Side-chain swaps in a minibinder against a methyltransferase type 11 domain protein

The target was the methyltransferase type 11 domain-containing protein of Caldiarchaeum subterraneum.

Target sequence: MLIIGGANIAADLVKQLGLSEAHVADDDSQSLQNLSTTSSTVKITPVYTRVIERLVELPSTTFDTVVAFYSLERALNKRAFMTEARRLLKQGGKLIVLTHVRGFLRRRGLSKTELDKLLATHGFKLVERIQKGGDALCVLLKE

Starting binder sequence: MSDEEEERILRERERRFAARALILAARLASSDDPSERERIRQELDIAIHAMDELRRELRRLRRRR

This is the structural model for those sequences.
Amino acid sequence: MLIIGGANIAADLVKQLGLSEAHVADDDSQSLQNLSTTSSTVKITPVYTRVIERLVELPSTTFDTVVAFYSLERALNKRAFMTEARRLLKQGGKLIVLTHVRGFLRRRGLSKTELDKLLATHGFKLVERIQKGGDALCVLLKE
Amino acid sequence: MSDEEEERILRERERRFAARALILAARLASSDDPSERERIRQELDIAIHAMDELRRELRRLRRRR
């Protein structure tokens, strides 16, 4: 599993999923450093990057699952983010996106139209979309 | 309880619900059973709603300072 963003939740996620290993890519160097010092039985590989849509050190078709934890909205080039996530996934792999969605009560995040377009145009099948309040959770399948 | 401690508790709770939401999403993506999928969707709705409410509390706490 690759987690893009969410260095602060990676340990909980890995533990509750029973994973033996995970990669965590983020620009939060302190949270990534904390992960490196806590891994004794689970291998967590930190990947520091200021450009989350470019993970050049990670090989193509490596991961069964990629998680975007409030990271798609932070990417300067959101189309490149989706293409990079697809590159990193094995065939039949899953992309899980958790993102803020702009609305009347929330002024930050992706617009609904922008999110819809990103989900539809990068070689993914949308399997599930759940939106509650100002958050959207999307499950996509690499076809 | 200080505002700093209250903020720390609220952020910890938000992180736990976010982790739960991702776990449920991973199970949903792997399930072919319509009944199981519907139960997972209901739990996801609860977790995401709880996260949104905690963020509202964090914003209110920050405005008081």
């Amino acid at each position: 599993m690759l987690i893009i963003g969410g260095a602060n939740i990676a340990a909980d996620l890995v533990k509750q999923l029973g994973l033996s290993e995970a990669h965590v890519a983020d620009d939060d160097s302190q949270s990534l450093q904390n992960l490196s010092t806590t891994s004794s039985t689970v291998k967590i590989t930190p990947v520091y990057t200021r450009v989350i849509e470019r993970l050049v050190e990670l090989p193509s078709t490596t991961f069964d699952t990629v998680v975007a934890f409030y990271s798609l909205e932070r990417a300067l080039n959101k189309r490149a983010f989706m293409t990079e996530a697809r590159r990193l996934l094995k065939q039949g792999g899953k992309l899980i996106v958790l993102t803020h969605v702009r609305g009347f009560l929330r002024r930050r995040g992706l617009s609904k139209t922008e999110l819809d377009k990103l989900l539809a145009t990068h070689g993914f099948k949308l399997v599930e979309r759940i939106q509650k309040g100002g958050d959207a959770l999307c499950v996509l399948l690499k076809e | 309880m200080s505002d700093e401690e209250e903020e720390r508790i609220l952020r910890e709770r938000e992180r736990r619900f976010a982790a739960r939401a991702l776990i449920l999403a991973a199970r949903l993506a792997s399930s072919d059973d319509p009944s199981e999928r519907e139960r997972i969707r209901q739990e996801l709705d609860i977790a995401i709603h709880a996260m949104d409410e905690l963020r509202r509390e964090l914003r209110r706490l920050r405005r008081r300072r």

All structures and binding effects described here were computed, and none was measured.

1. The first candidate changed arginine 15 to methionine and alanine 18 to glutamine in the binder's first helix. Arg15 had rested against target Asn8 and Ile9, and Ala18 against target Phe69. Predicted recognition of the target improved greatly, and this design became the parent for subsequent swaps. Met15 lay along target Asp12, Leu13 and Gln16, while Gln18 reached both Phe69 and Leu98. Fuller coverage of this partly nonpolar surface may have helped, although neither swap was tested alone.

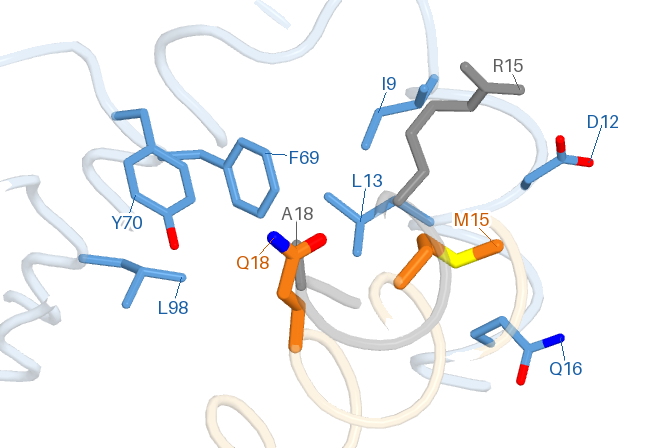
Arginine 15 to methionine and alanine 18 to glutamine near target Leu13, Gln16, Phe69 and Leu98, with old side chains gray, new ones orange and target residues blue. Dashes in these pictures mark polar contacts in a single prediction; a bond that most other predictions lack is treated as absent in the text.

2. Arginine 41, which formed a salt bridge from the second helix to target Glu128, was changed to glutamate. The result was a large loss of predicted affinity, and the parent was kept. Glu41 placed a negative charge beside Glu128, probably turning attraction into repulsion. A new bridge from binder Arg37 to Glu128 did not compensate.

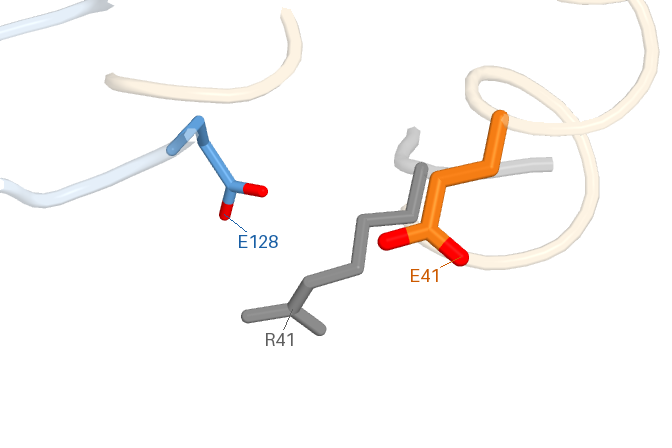
Arginine 41 to glutamate, with target Glu128.

3. Leucine 44 to phenylalanine was combined with arginine 55 to histidine in the second helix. Leu44 had contacted target Ile130 and Leu137, while Arg55 hydrogen-bonded to target Tyr70 and paired with Asp135. Modelled binding was diminished, and both swaps were dropped. Phe44 retained the leucine's partners, but His55 only grazed target His100 and Arg106. Losing the arginine's polar bonds was a plausible cause, though the bulkier Phe44 may have contributed.

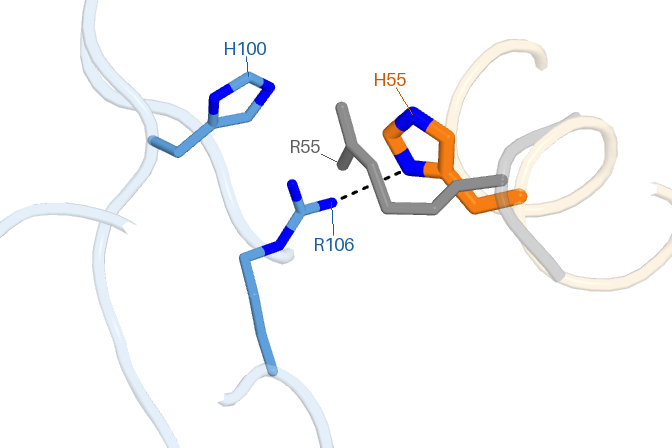
Arginine 55 to histidine near target His100 and Arg106, with the old binder overlaid on the new pose.

4. Methionine 15 to leucine was paired with alanine 29 to glutamate. Met15 had touched target Asp12, Leu13 and Gln16, and Ala29 target Lys94. In silico, the pair made little difference, so the parent stood. Leu15 turned toward target Ile9 and Phe69, and Glu29 gained a salt bridge and a backbone hydrogen bond to Lys94. Contacts lost by binder Ala19, Ala25 and Leu28 may have offset these gains.

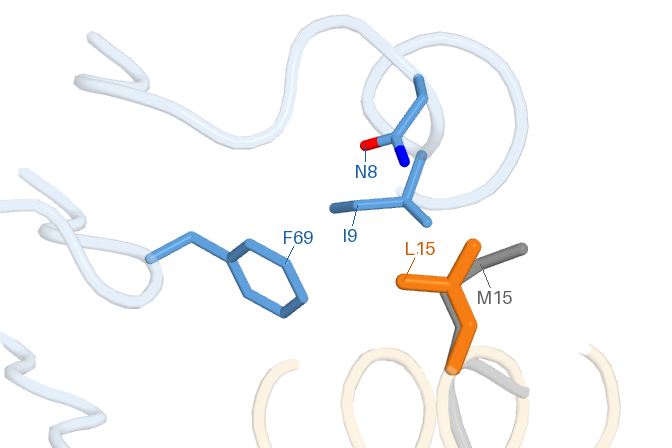
Methionine 15 to leucine near target Asn8, Ile9 and Phe69, with the old binder overlaid on the new pose.

5. Glutamine 18, lying against target Phe69 and Leu98, was changed to glutamate. The prediction was poorer binding, and glutamine was retained. Glu18 still met Phe69 but no longer Leu98. Because the two side chains are similar in shape, the likely cost was that of holding a charge against a nonpolar patch.

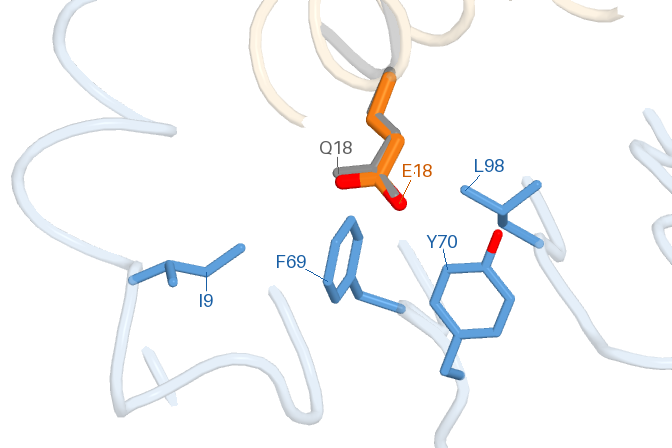
Glutamine 18 to glutamate, with target Ile9, Phe69, Tyr70 and Leu98.

6. Arginine 16, a first-helix residue in marginal contact with target Gln16, was changed to lysine. Binding was expected to hold, and the swap was not adopted. Lys16 settled more closely against the glutamine, but exchanging one long, positive side chain for another apparently mattered little at this peripheral site.

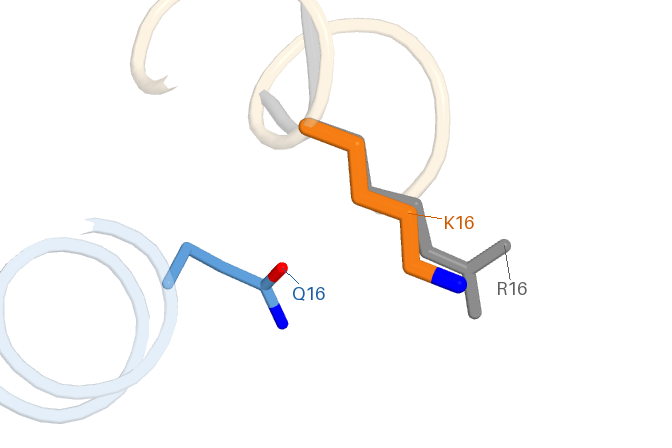
Binder arginine 16 to lysine, with target Gln16.

7. Alanine 26 to phenylalanine was combined with isoleucine 48 to phenylalanine. Ala26 had only skimmed target Lys94 and Ile96, whereas Ile48 sat against target Ile130, Lys132 and Leu137. Computed recognition was about equal to that of the parent, which remained in place. Phe26 reached target Met1 and Leu17, and Phe48 added Leu98 and Asp135. The rings seemed to be accommodated, but binder Met15, Ala19 and Ala25 lost contacts, perhaps cancelling any benefit.

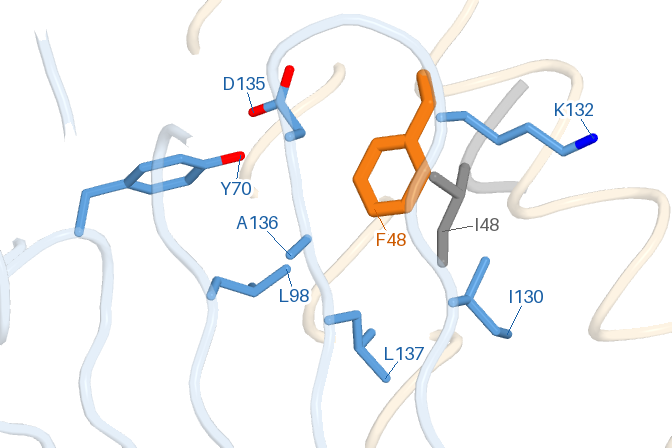
Isoleucine 48 to phenylalanine, with target Leu98, Ile130, Lys132, Asp135 and Leu137.

8. Methionine 15 to lysine was paired with leucine 28 to phenylalanine. Met15 had lain along target Asp12, Leu13 and Gln16, and Leu28 against target Glu128. Predicted affinity was essentially level, and neither swap was kept. Lys15 moved to target Ile9, while Phe28 stayed on Glu128. The larger ring found no new partner, which may explain the lack of gain.

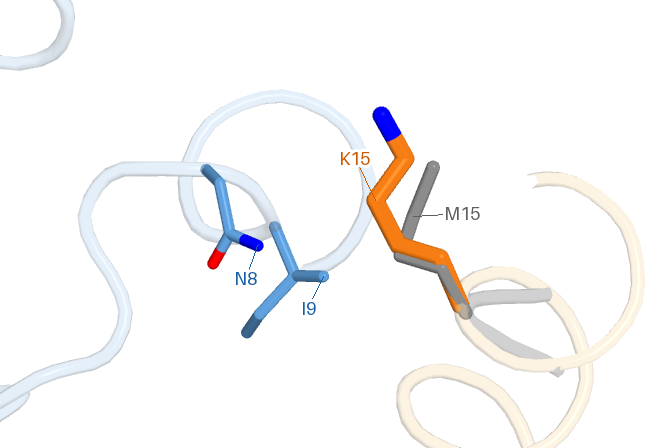
Methionine 15 to lysine near target Asn8 and Ile9, with the old binder overlaid on the new pose.

9. Methionine 15 to glutamate was combined with aspartate 45 to alanine. Met15 had the same partners as before, and Asp45, in the second helix, touched target Lys132. Modelled binding was preserved, and the parent was unchanged. Glu15 hydrogen-bonded to target Asn8 and leaned on Ile9, while Ala45 largely withdrew from the target. Position 15 had now accepted nonpolar, positive and negative side chains, suggesting a permissive site, although each came with another swap.

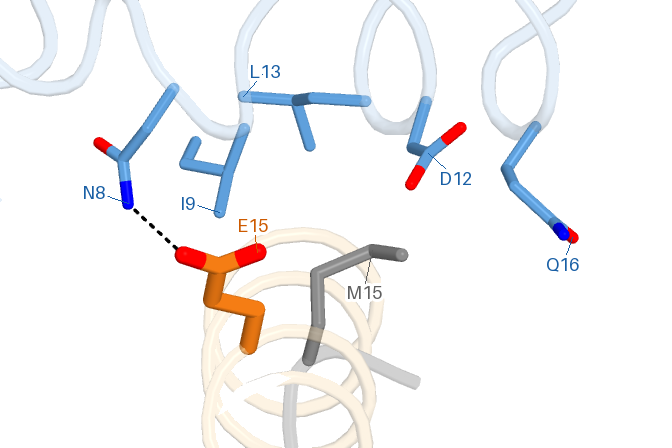
Methionine 15 to glutamate, with target Asn8, Ile9, Asp12, Leu13 and Gln16.

10. Alanine 19, which faced target Gln16 and Leu17 from the first helix, was changed to valine. In silico this was a clear improvement, and the candidate became the parent. Val19 contacted target Ile9, Asp12 and Leu13, while binder Leu22 gained target Leu98 and binder Ile23 regained target Gln16. Those neighboring contacts had also appeared in candidates that brought no benefit, so the gain more likely came from the branched valine covering nonpolar Ile9 and Leu13.

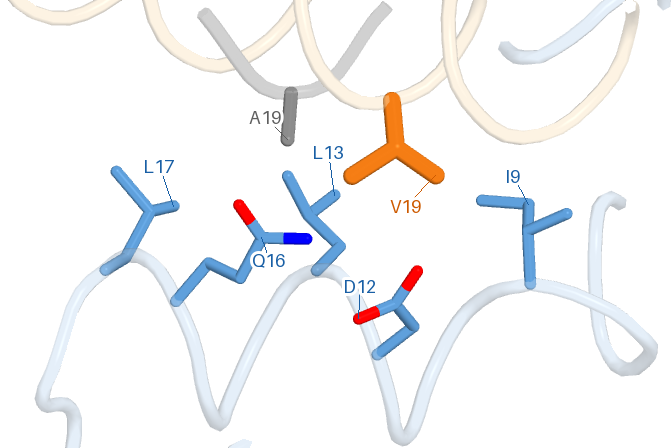
Alanine 19 to valine, with target Ile9, Asp12, Leu13, Gln16 and Leu17.

11. Alanine 21 to glutamate was paired with aspartate 52 to tryptophan. Ala21 had just reached target Leu137, and Asp52 had brushed target Lys132, Gly133 and Gly134. The predicted outcome was much poorer binding, and both swaps were discarded. Glu21 hydrogen-bonded to target Tyr70 but approached the like charge of Asp135, while Trp52 lay on target Leu105 and Gly133. Repulsion was a plausible cause, but an effect of the bulky tryptophan could not be excluded.

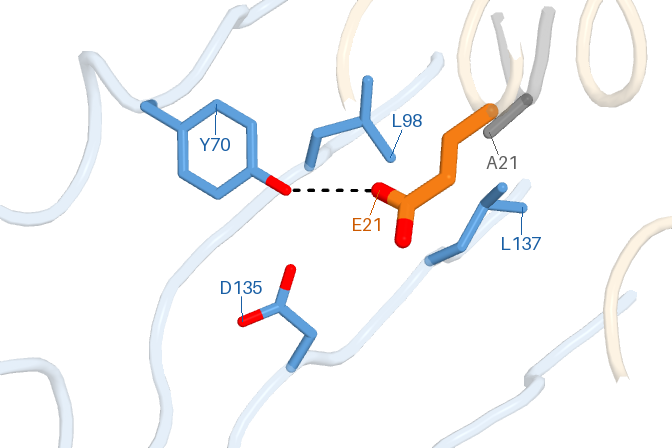
Alanine 21 to glutamate, with target Tyr70, Leu98, Asp135 and Leu137.

12. Aspartate 45 to alanine was next tested alone. In the current parent, Asp45 made only glancing contact with target Ile130 and Lys132. Binding was expected to stay about the same, and aspartate was retained. Ala45 was similarly detached, suggesting that this side chain contributed little.

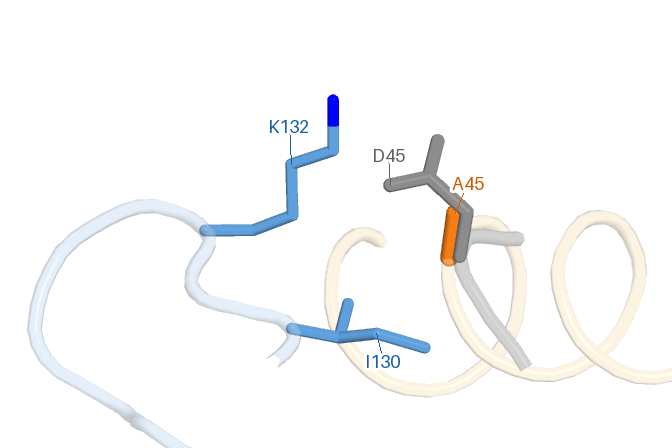
Aspartate 45 to alanine, with target Ile130 and Lys132.

13. Alanine 21 to valine was combined with arginine 37 to isoleucine. Ala21 had lightly touched target Leu137, and Arg37 target Val127. Predicted recognition matched that of the parent, which was kept. Val21 nestled against target Leu98 and Leu137, whereas Ile37 had no stable partner. A small nonpolar residue thus appeared acceptable at position 21, and Arg37 dispensable, although opposing effects could have cancelled.

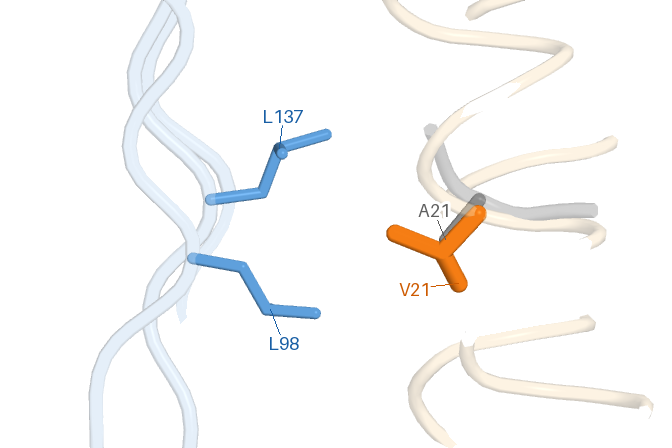
Alanine 21 to valine, with target Leu98 and Leu137.

14. Alanine 26, at the fringe of target Leu17 and Ile96, was changed to valine. Computed affinity showed no real change, and the swap was not carried forward. Val26 made firmer contact with both residues. The contacts did not explain why this added nonpolar packing went unrewarded.

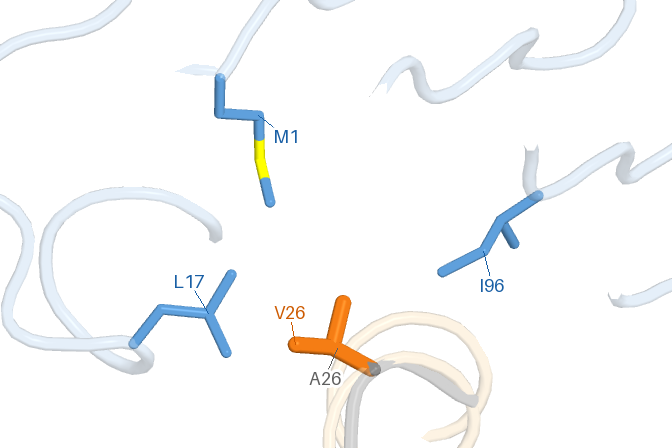
Alanine 26 to valine, with target Met1, Leu17 and Ile96.

15. Leucine 44 to valine was paired with isoleucine 48 to leucine. Both original residues had touched target Ile130 and Leu137, and Ile48 also met Lys132. Modelled binding was enhanced, and this candidate became the parent. Val44 kept its partners, while Leu48 retained Ile130 and Lys132. Binder Arg37 now bridged to target Glu128, Arg41 reached Ile130, and Asp45 met Lys132. The reshaped pair may have seated the second helix better against the target's strands, but neither swap could be credited individually.

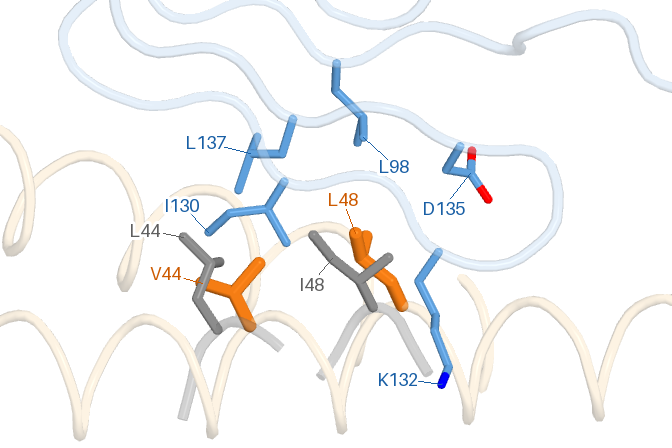
Leucine 44 to valine and isoleucine 48 to leucine, with target Leu98, Ile130, Lys132, Asp135 and Leu137.

16. Leucine 48, resting on target Ile130 and Lys132, was changed to asparagine. Binding was expected to fall sharply, and leucine was retained. Asn48 made only faint contact with target Lys132 and Asp135, and binder Val19, Ala25 and Ala29 also lost contacts. The short, polar amide probably could not cover the nonpolar surface that isoleucine, phenylalanine and leucine had each occupied.

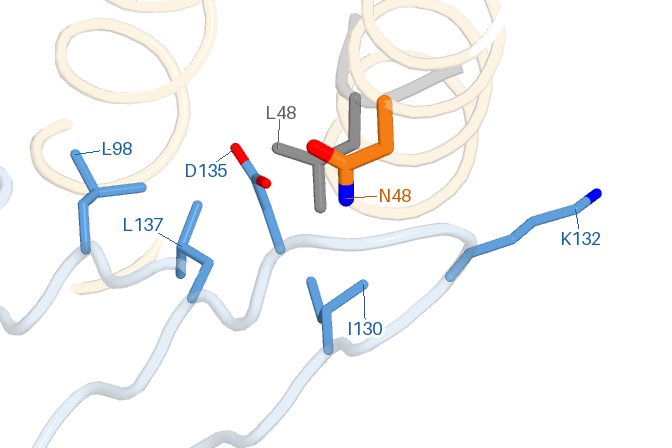
Leucine 48 to asparagine, with target Leu98, Ile130, Lys132, Asp135 and Leu137.

The best design overall was candidate 15, which carried Met15, Gln18, Val19, Val44 and Leu48. Its interface was modelled with confidence, and its predicted binding was far better than that of the starting design.

Final binder sequence: MSDEEEERILREREMRFQVRALILAARLASSDDPSERERIRQEVDIALHAMDELRRELRRLRRRR

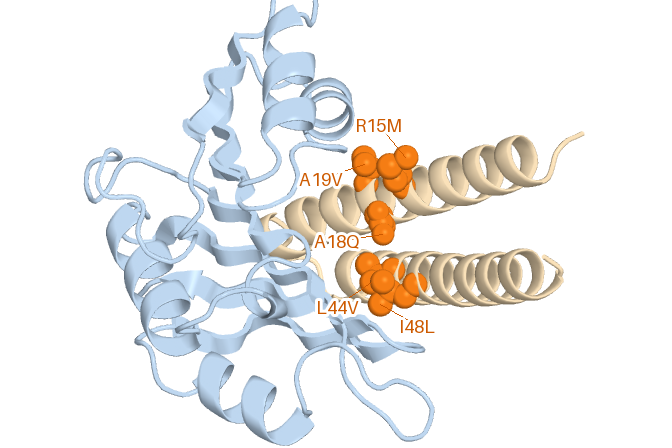
The final complex, with the target pale blue, the binder pale orange and side chains differing from the start shown as orange spheres.

Overall, the predictions favored a nonpolar core flanked by complementary charges. On the binder's first helix, they favored valine at position 19 against target Ile9 and Leu13, and neutral glutamine over glutamate at position 18 beside target Phe69. Binder Leu22, Ile23 and Ala25, which were never varied, extended the core over target Leu17, Val67, Ile96, Leu98 and Leu137. On the second helix, the preferred pair was Val44 and Leu48, together covering target Ile130, Lys132 and Leu137. Arg41 supplied a positive charge for target Glu128, and Arg55 probably mattered through target Tyr70 and Asp135.

Binder positions 15, 16, 26, 28, 29, 37 and 45 appeared tolerant of the swaps tried, and extra contacts there brought no evident gain. The predictions argued against glutamate at position 18 or 41 and a short polar residue at position 48. They also disfavored Glu21 with Trp52, and Phe44 with His55, although these were tested only as pairs.